# Mutating an antibody Fv against streptococcal acyl carrier protein

The starting design was an antibody Fv, made of a heavy chain (HC) and a light chain (LC) variable domain, modelled against a largely helical face of acyl carrier protein from Streptococcus.

Target sequence: MTKEDILAKMQKMIVEQLGEDDIEVTMDTNFKDDLGADSITLTEFVINVEDEFDLEILDEEVEDVRTMGQMVDYLYEKTK

Starting Fv: VH: QVQLVESGPGRVKPSQTLSLTCTVSGDSISKSTYVWNWIRQPAGKELEWIGRIKGNGRTRYNPSLKSRVTISVDRSKNEFSLTLNSVTAADTAVYFCGRSNLVQPIDYWGQGTLVTVSS VL: AIQMTQSPSTLSASVGDRVTITCRASQDIVFFLAWYQQKPGKAPKLLIYDADKLQSGVPTRFSGSGSGTEFTLTISSLQPDDFASYYCQQYQDDTTFGRGTKVEIK

Here is the predicted structure of the unmutated complex.
């Protein structure tokens, strides 16, 4: 799965979670600043990612993630 | 192991309300990634998506049916339901419930139930 | 809404034939495209997801290809069990099905 494929899935997931059809995400999209995500929203998103990718994601593995690109990079390394 | 079973009356009179329930077993309807769908198929015709609901109650409906459709969820019974108002003969179809998730197509389908709209 | 144009509507084929079915989307759906098989009186069965990923338990003679707006289901060597109707489904935005392709014995 390429990073572009992962980003497309991330966009679909966050659109579904936030209920907003017009969200455009890039590798530089900031969860807090651009999407207005709080800690509960981010926790739910990570749980959805675990389920979609059939992964276990430890809190310390993603505690420093601020952007969609950082999440995409993490998932790329876990799924290659 | 996940199973979906449609239930409801097989016949509904014109102008009345069609009501169906999908009972889910082997999984929780409240899981945040799951999406619960209603689909119908008139005899010998194409599949038509009716709408969907998430366990949190958020819905999306097919625009062509939106004015007549309500989908609801009952977390305590692990069920979700379809209500279609003001039915006509054109609403006669096999009705399916189905599970998808946020980024996946419908992978589990019920067996379907025929609903006939007739006097 | 995203419209799906599926072709052909009916296809006559013999066992052993290579069968190709296409779906075209009215706008870019990336790879969010699935293929289903349906036999009379039964629910659809998922064959292909994400345009080219084979669902578990589906024979390898089924394959999918395409991205963006044009997608293809191929059956490399048609078997007796493959005479059925086939539908595409997009799931980029809401859900839309193609009108179906009936594969009949020649």
């Amino acid at each position: 799965m390429t990073k572009e494929d992962i980003l497309a899935k991330m966009q679909k997931m966050i659109v579904e979670q936030l209920g907003e059809d017009d969200i455009e995400v890039t590798m530089d999209t900031n969860f807090k600043d651009d999407l207005g995500a709080d800690s509960i929203t981010l926790t739910e998103f990570v749980i959805n990612v675990e389920d979609e990718f059939d992964l276990e994601i430890l809190d310390e593995e993603v505690e420093d993630v601020r952007t969609m690109g950082q999440m995409v990079d993490y998932l790329y390394e876990k799924t290659k | 192991q996940v199973q979906l079973v449609e239930s409801g009356p097989g016949r509904v009179k014109p102008s009345q309300t069609l009501s169906l329930t999908c009972t889910v077993s082997g999984d929780s309807i409240s899981k945040s990634t799951y999406v619960w769908n209603w689909i119908r198929q008139p005899a010998g015709k194409e599949l038509e998506w009716i709408g969907r609901i998430k366990g949190n109650g958020r819905t999306r409906y097919n625009p062509s049916l939106k004015s007549r459709v309500t989908i609801s969820v009952d977390r305590s019974k692990n069920e979700f339901s379809l209500t279609l108002n003001s039915v006509t003969a054109a609403d006669t179809a096999v009705y399916f419930c189905g599970r998808s998730n946020l980024v996946q197509p419908i992978d589990y389908w019920g067996q379907g139930t025929l609903v006939t709209v007739s006097s | 809404a995203i419209q799906m144009t599926q072709s052909p509507s009916t296809l006559s084929a013999s066992v052993g034939d290579r069968v190709t079915i296409t779906c075209r989307a009215s706008q870019d759906i990336v790879f969010f495209l699935a293929w289903y098989q349906q036999k009379p009186g039964k629910a659809p069965k998922l064959l292909i997801y994400d345009a080219d990923k084979l669902q578990s338990g589906v024979p390898t003679r089924f394959s999918g290809s395409g991205s963006g707006t044009e997608f293809t289901l191929t059956i490399s060597s048609l078997q007796p069990d493959d005479f059925a109707s086939y539908y595409c489904q997009q799931y980029q935005d809401d859900t839309t099905f193609g009108r179906g392709t009936k594969v009949e014995i020649k």

Numbering is sequential along each chain, and residues without an HC or LC label belong to the target. All structures and outcomes here are model predictions, untested by experiment.

The heavy chain faced mostly acidic and polar residues. CDR-H1 lay against Asn48 and Asp51, while arginines in CDR-H2 reached Glu16, Gln17 and Asp21. In CDR-H3, HC Leu102 and HC Val103 packed around Met13, and HC Asn101 hydrogen-bonded to Glu52. The light chain covered the helix bearing Asp5, Ala8, Lys9 and Lys12. Each variant was built on and compared with the baseline, the best design up to that point.

## LC Phe31Tyr/Asp50His

LC Phe31 in CDR-L1 packed against Asp5, Ala8 and Lys9, and LC Asp50 in CDR-L2 formed a salt bridge with Lys9. Changed to tyrosine and histidine, they gave a variant that scored far below the baseline.

The model could not place this variant reliably. Losing the negative charge beside Lys9 was a plausible cause, but the added hydroxyl may also have contributed. Neither mutation was kept.

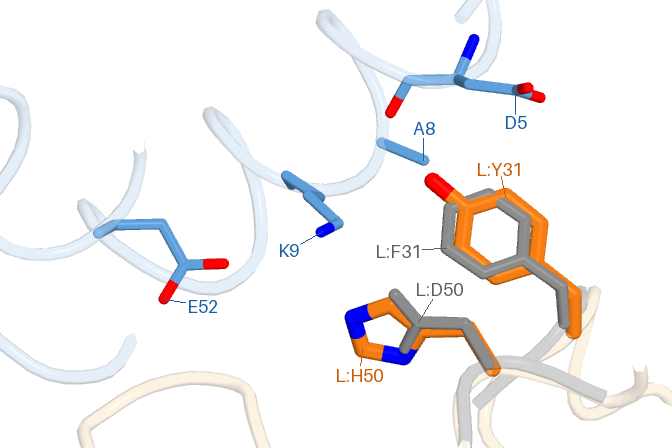
LC Phe31Tyr/Asp50His laid onto the baseline pose near Asp5, Ala8, Lys9 and Glu52, with old side chains gray, new ones orange and target residues blue. In every panel, a dashed line is a polar contact in that particular model; the text goes by what most predictions agree on, which may be fewer bonds.

## LC Phe31Leu

Leucine replaced the LC Phe31 ring that lay across Asp5, Ala8 and Lys9. Computed binding was essentially unchanged, and phenylalanine stayed.

LC Leu31 packed only on Asp5, and HC Arg58 lost its hydrogen bond to the Gln17 backbone. A fairly large aliphatic side chain could apparently stand in for the ring.

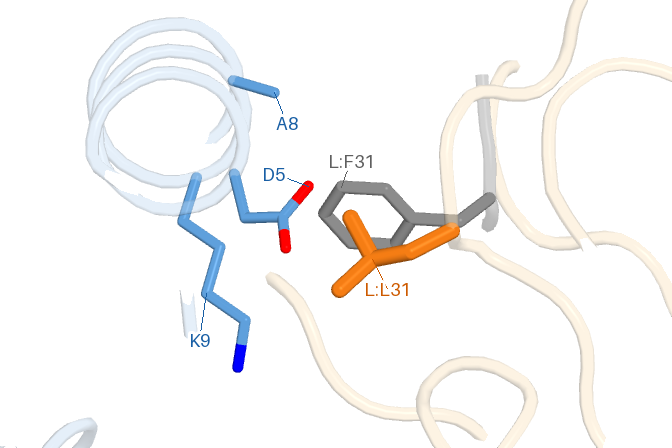
LC Phe31Leu beside Asp5, Ala8 and Lys9.

## LC Phe31Ala

Alanine cut the same helix-covering side chain down to a methyl group. This was predicted to destabilize the complex and was not adopted.

The pose became uncertain, so no new contacts could be assigned. Taken with leucine, the result suggested that this position needed some hydrophobic bulk against the helix.

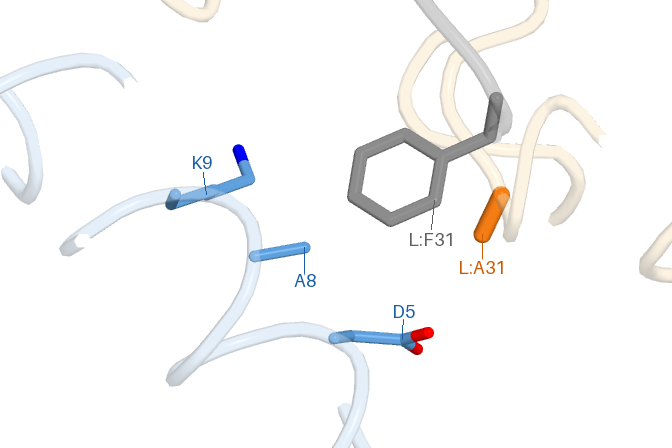
LC Phe31Ala with Asp5, Ala8 and Lys9.

## HC Thr33Lys

HC Thr33 in CDR-H1 packed on Asn48 and Asp51 and hydrogen-bonded to the latter. With lysine there, the variant scored level with the baseline, which stood.

HC Lys33 packed on Asp51 and formed a salt bridge with it, but left Asn48. HC Ser32 also lost its bond to Asn48, HC Arg58 its bond to Gln17, and LC Phe31 its packing on Ala8, while LC Asp50 came close to the like-charged Glu52. These costs may have cancelled the new charge pair.

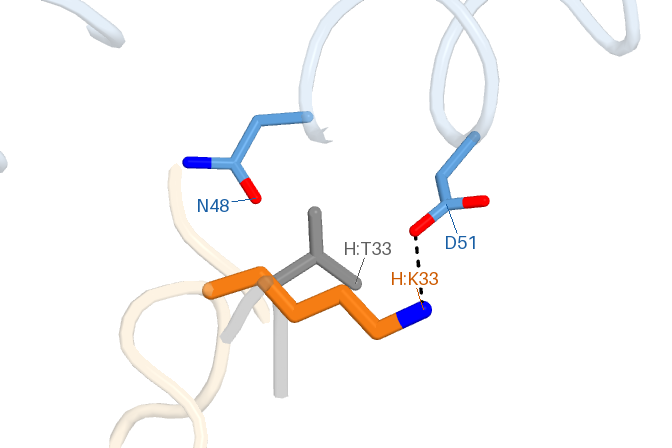
HC Thr33Lys next to Asn48 and Asp51.

## HC Leu102Phe

HC Leu102 sat against Met13, Glu16 and Asn48. When it became phenylalanine, computed binding went down, so leucine remained.

HC Phe102 packed on Glu16 and made a backbone hydrogen bond to Lys12, but no longer packed on Met13 or Asn48. The HC Arg58 bond to Gln17 was lost too. The rigid ring probably fitted this site less closely and gave up more than it gained.

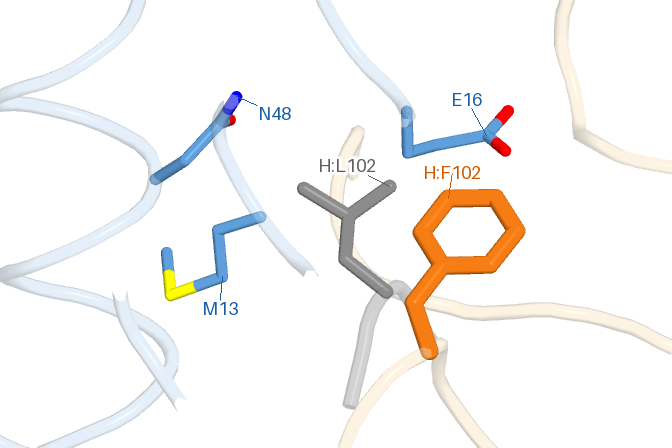
HC Leu102Phe among Met13, Glu16 and Asn48.

## HC Arg58Ser/Leu102Tyr

Serine replaced HC Arg58, which hydrogen-bonded to the backbone of Glu16 and Gln17, and tyrosine replaced HC Leu102 between Met13, Glu16 and Asn48. The pair was expected neither to help nor to hurt and was set aside.

HC Ser58 made no lasting contact, and the salt bridge from HC Arg60 to Asp21 disappeared. HC Tyr102 packed on Met13 and Glu16 and made backbone hydrogen bonds with Lys12 and Glu52. Gains in CDR-H3 may have offset losses in CDR-H2, although neither mutation was tried alone.

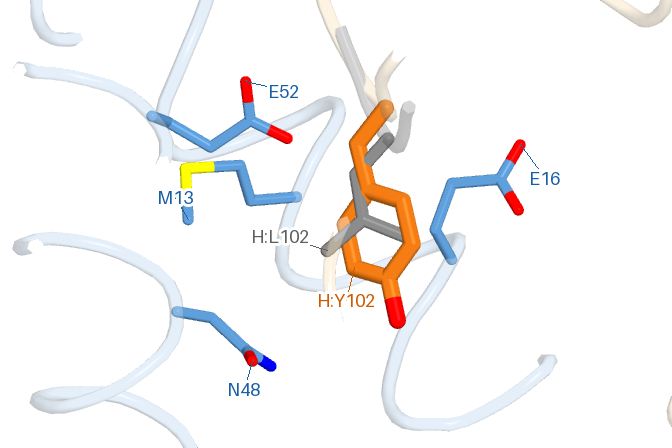
HC Leu102Tyr with Met13, Glu16, Asn48 and Glu52.

## LC Gln92Gly

LC Gln92 in CDR-L3 only grazed Lys12. Mutating it to glycine left the score about where it was, and the baseline was retained.

LC Gly92 was just as peripheral. HC Leu102 lost its packing on Met13 and HC Val103 its packing on Lys9, without evident cost. The glutamine side chain seemed to contribute little.

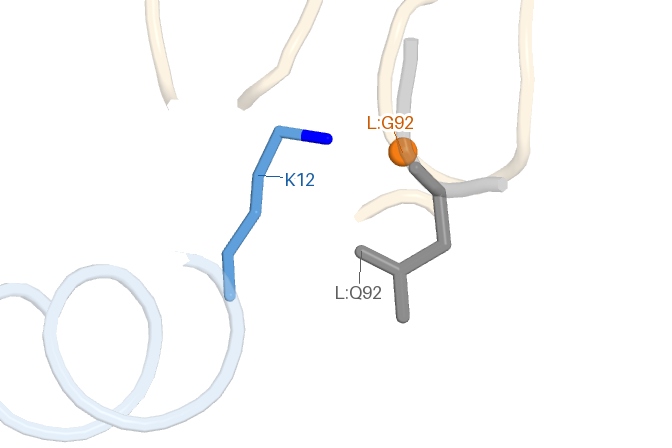
LC Gln92Gly near Lys12.

## LC Gln92Asp

Aspartate put a negative charge where LC Gln92 brushed Lys12. The variant was comparable to the baseline by the score and was not carried forward.

LC Asp92 made a salt bridge and a backbone hydrogen bond with Lys12, and HC Gln104 gained packing on Glu52. However, LC Tyr91 lost its own backbone bond to Lys12, HC Arg58 released Gln17, and HC Leu102 left Met13. The new contacts appeared merely to substitute for old ones.

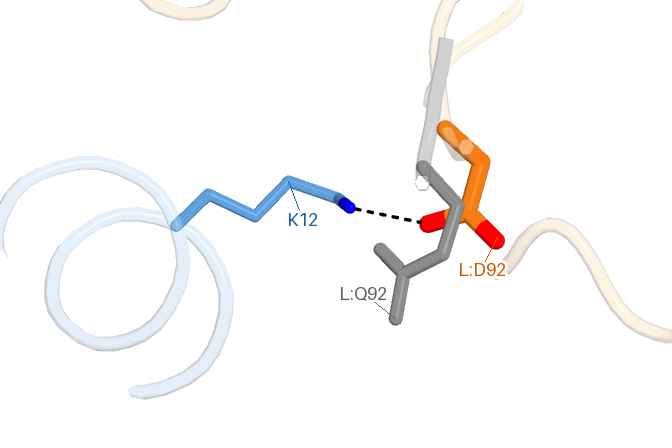
LC Gln92Asp beside Lys12.

## HC Thr33Ile/Leu102Met

Isoleucine replaced HC Thr33, which touched Asn48 and Asp51, and methionine replaced HC Leu102, which touched Met13, Glu16 and Asn48. Together they were predicted to stabilize the complex, and the variant became the baseline.

HC Ile33 packed on Asn48 and hydrogen-bonded to it through the backbone, giving up the threonine's bond to Asp51. HC Met102 packed on Glu16, Gln17 and Asn48 and made a backbone bond to Lys12. In addition, HC Ser32 packed on and hydrogen-bonded to Glu44, and LC Gln92 gained a backbone bond to Lys12. Flexible methionine and nonpolar isoleucine may have let both loops settle more closely, but their separate contributions were unknown.

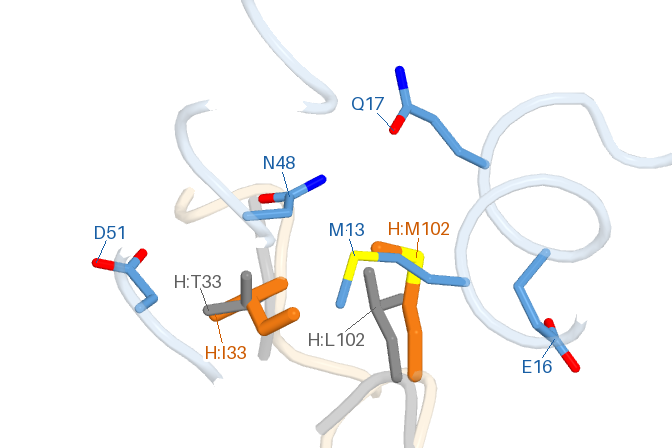
HC Thr33Ile/Leu102Met with Met13, Glu16, Gln17, Asn48 and Asp51.

## LC Gln92Lys

LC Gln92, now making a backbone hydrogen bond to Lys12, was changed to lysine. The variant scored above the baseline and replaced it.

LC Lys92 lost that bond and made only marginal contact with Lys12. The contacts did not explain the gain.

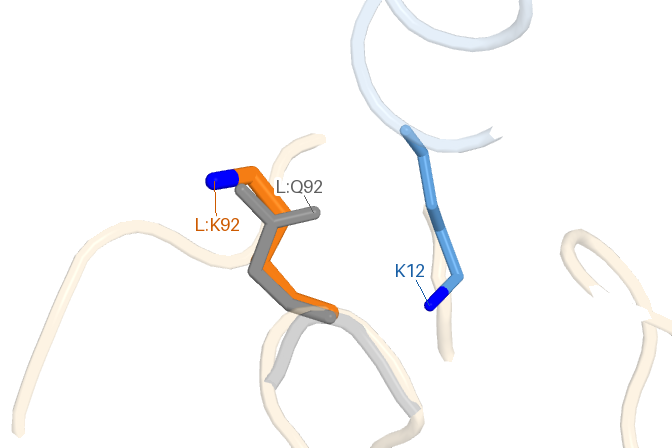
LC Gln92Lys near Lys12.

## HC Val103Thr

HC Val103 nestled among Lys9, Lys12, Met13 and Glu52. Threonine, similar in shape but with a hydroxyl in place of a methyl, was expected to hurt binding. Valine was kept.

HC Thr103 preserved the packing and added a hydrogen bond to Glu52, while HC Arg58 gained a bond to the Glu16 backbone and HC Met102 packed on Met13. Despite these additions, stripping water from a hydroxyl to set it against methionine and the lysine stems probably cost more than it returned.

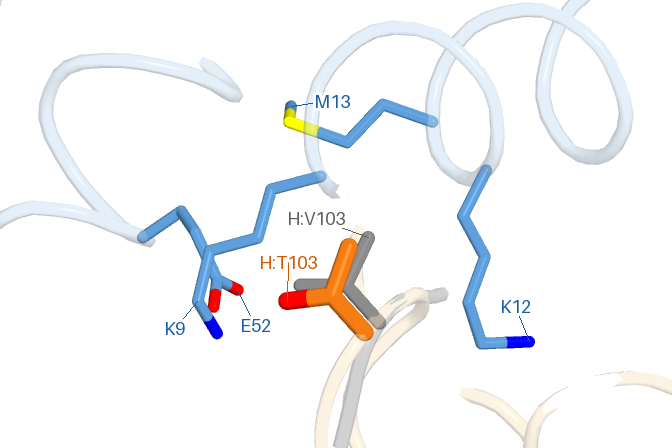
HC Val103Thr among Lys9, Lys12, Met13 and Glu52.

## HC Lys54Arg

HC Lys54 in CDR-H2 made only glancing contact with Glu16. With arginine in its place, computed binding went up, and the mutation joined the baseline.

HC Arg54 packed on Glu16 and formed a salt bridge with Glu44. Since the charge was unchanged, the benefit likely came from the longer reach and broad guanidinium group, which let one side chain engage both helices.

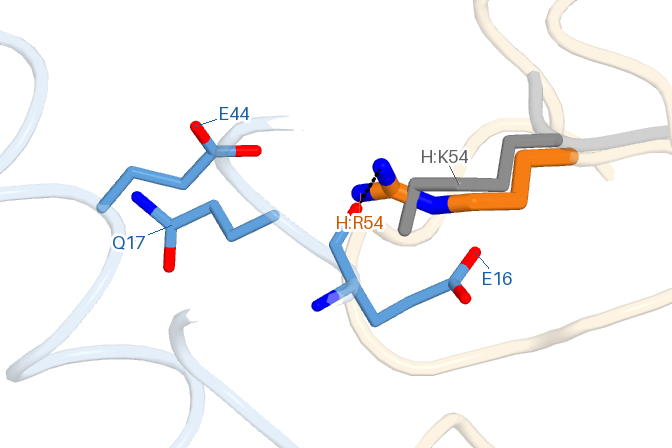
HC Lys54Arg with Glu16, Gln17 and Glu44.

## HC Val103Thr with HC Arg54 present

Threonine again replaced HC Val103 amid Lys9, Lys12, Met13 and Glu52. The variant was inferior to the updated baseline by the score and was dropped.

HC Thr103 hydrogen-bonded to Glu52 as before, but lost its packing on Lys9, and HC Ser32 lost its bond to Glu44. The same outcome in both backgrounds supported a preference for a nonpolar side chain here.

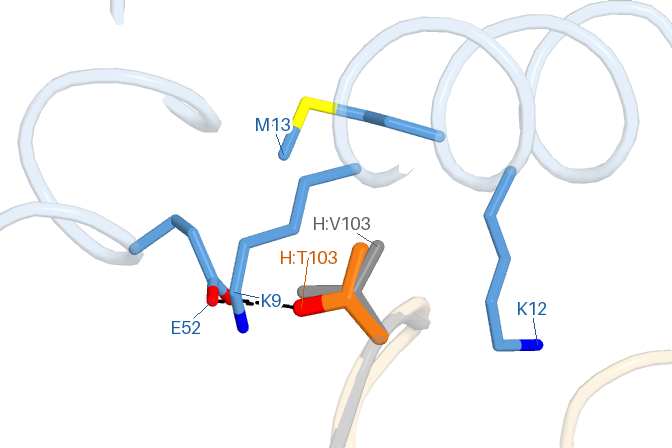
HC Val103Thr beside Lys9, Lys12, Met13 and Glu52.

## HC Asn101Leu

HC Asn101, which hydrogen-bonded to Glu52, was mutated to leucine. Computed binding fell sharply, and asparagine stayed.

HC Leu101 hardly reached Asp51 or Glu52, and the HC Ser32 bond to Glu44 was lost. Leucine is close to asparagine in size, but its side chain cannot donate a hydrogen bond, which likely left the acidic pair poorly accommodated.

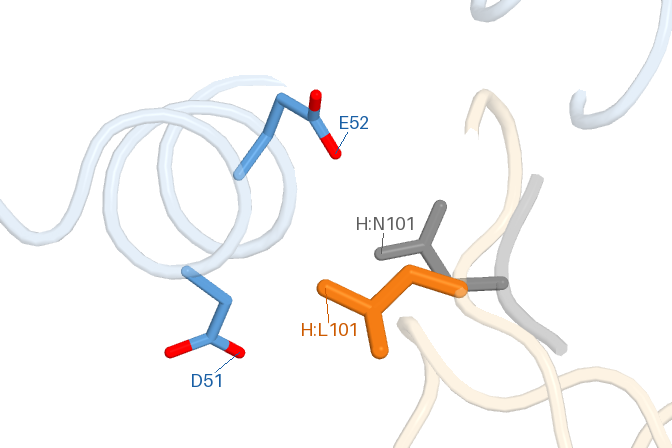
HC Asn101Leu next to Asp51 and Glu52.

## HC Gln104Ser/LC Lys92Leu

In the baseline, HC Gln104 hydrogen-bonded to Glu52 and LC Lys92 skimmed Lys12. Changing them to serine and leucine made no clear difference to the score, and neither mutation was taken up.

HC Ser104 fell short of bonding to Glu52, whereas LC Leu92 made a backbone bond to Lys12. Either the changes balanced or both mattered little.

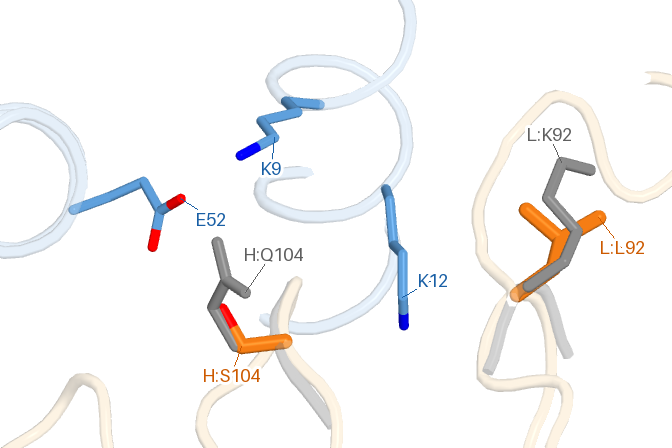
HC Gln104Ser/LC Lys92Leu with Lys9, Lys12 and Glu52.

## LC Lys92Leu

Leucine alone replaced LC Lys92 at the fringe of Lys12. Computed binding held steady, and lysine was retained.

LC Leu92 touched Lys12 only lightly, without the backbone bond seen in the double mutant. The earlier gain from lysine therefore probably did not depend on its positive charge.

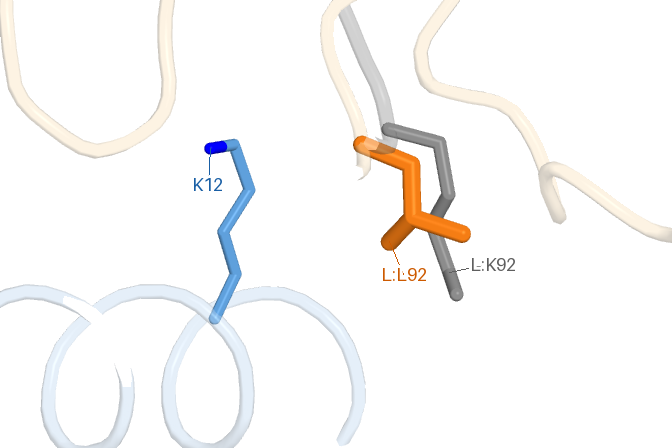
LC Lys92Leu near Lys12.

## HC Gln104Ser

Serine alone replaced HC Gln104, a hydrogen-bond partner of Glu52. The variant scored on a par with the baseline, which was left unchanged.

The shorter side chain only brushed Glu52. This bond appeared dispensable, in contrast to the one HC Asn101 made to the same glutamate.

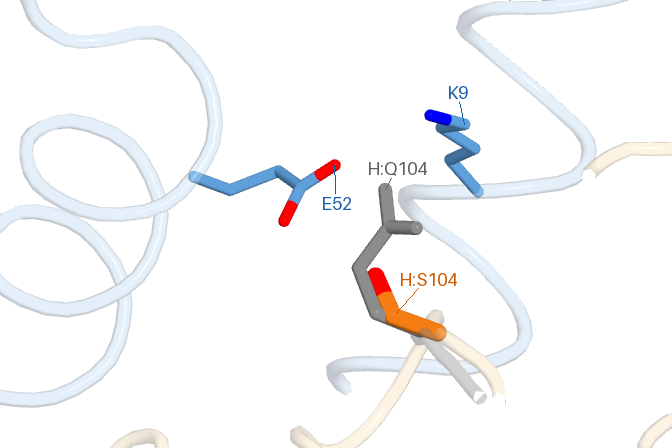
HC Gln104Ser with Lys9 and Glu52.

## The final design and what the target favors

The best design carried HC Thr33Ile/Lys54Arg/Leu102Met and LC Gln92Lys. It scored far above the starting Fv, and its interface was modelled with confidence.

Final Fv: VH: QVQLVESGPGRVKPSQTLSLTCTVSGDSISKSIYVWNWIRQPAGKELEWIGRIRGNGRTRYNPSLKSRVTISVDRSKNEFSLTLNSVTAADTAVYFCGRSNMVQPIDYWGQGTLVTVSS VL: AIQMTQSPSTLSASVGDRVTITCRASQDIVFFLAWYQQKPGKAPKLLIYDADKLQSGVPTRFSGSGSGTEFTLTISSLQPDDFASYYCQQYKDDTTFGRGTKVEIK

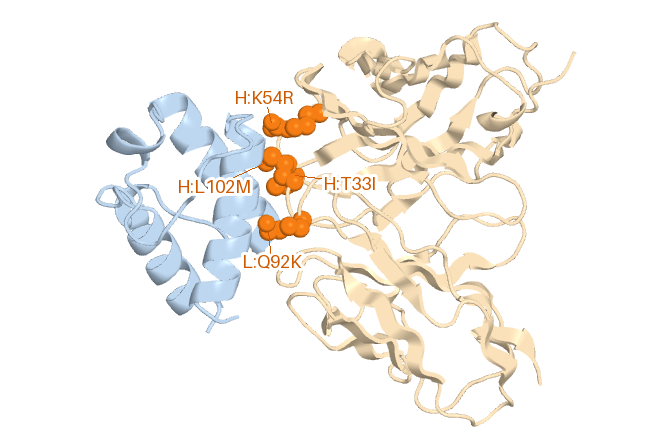
The final complex, with the target pale blue, the Fv pale orange and side chains that differ from the start as orange spheres.

The predictions favored a nonpolar center flanked by well-placed polar groups. At the center, HC 103 preferred valine against Met13 and the lysine stems. Methionine at HC 102 and isoleucine at HC 33 were favored as a pair around Asn48. On the acidic side, the model preferred a hydrogen-bond donor at HC 101 for Glu52 and arginine at HC 54 for Glu44, alongside the salt bridges from HC Arg52 to Glu16 and HC Arg60 to Asp21. Over the first helix, it favored hydrophobic bulk at LC 31 and possibly the charge of LC Asp50 opposite Lys9. LC 92 and HC 104 were more permissive.

The predictions argued against threonine at HC 103, leucine at HC 101, phenylalanine at HC 102, alanine at LC 31 and the LC Phe31Tyr/Asp50His pair. Extra salt bridges or hydrogen bonds brought no computed benefit when they displaced existing contacts or put a polar group in the nonpolar center.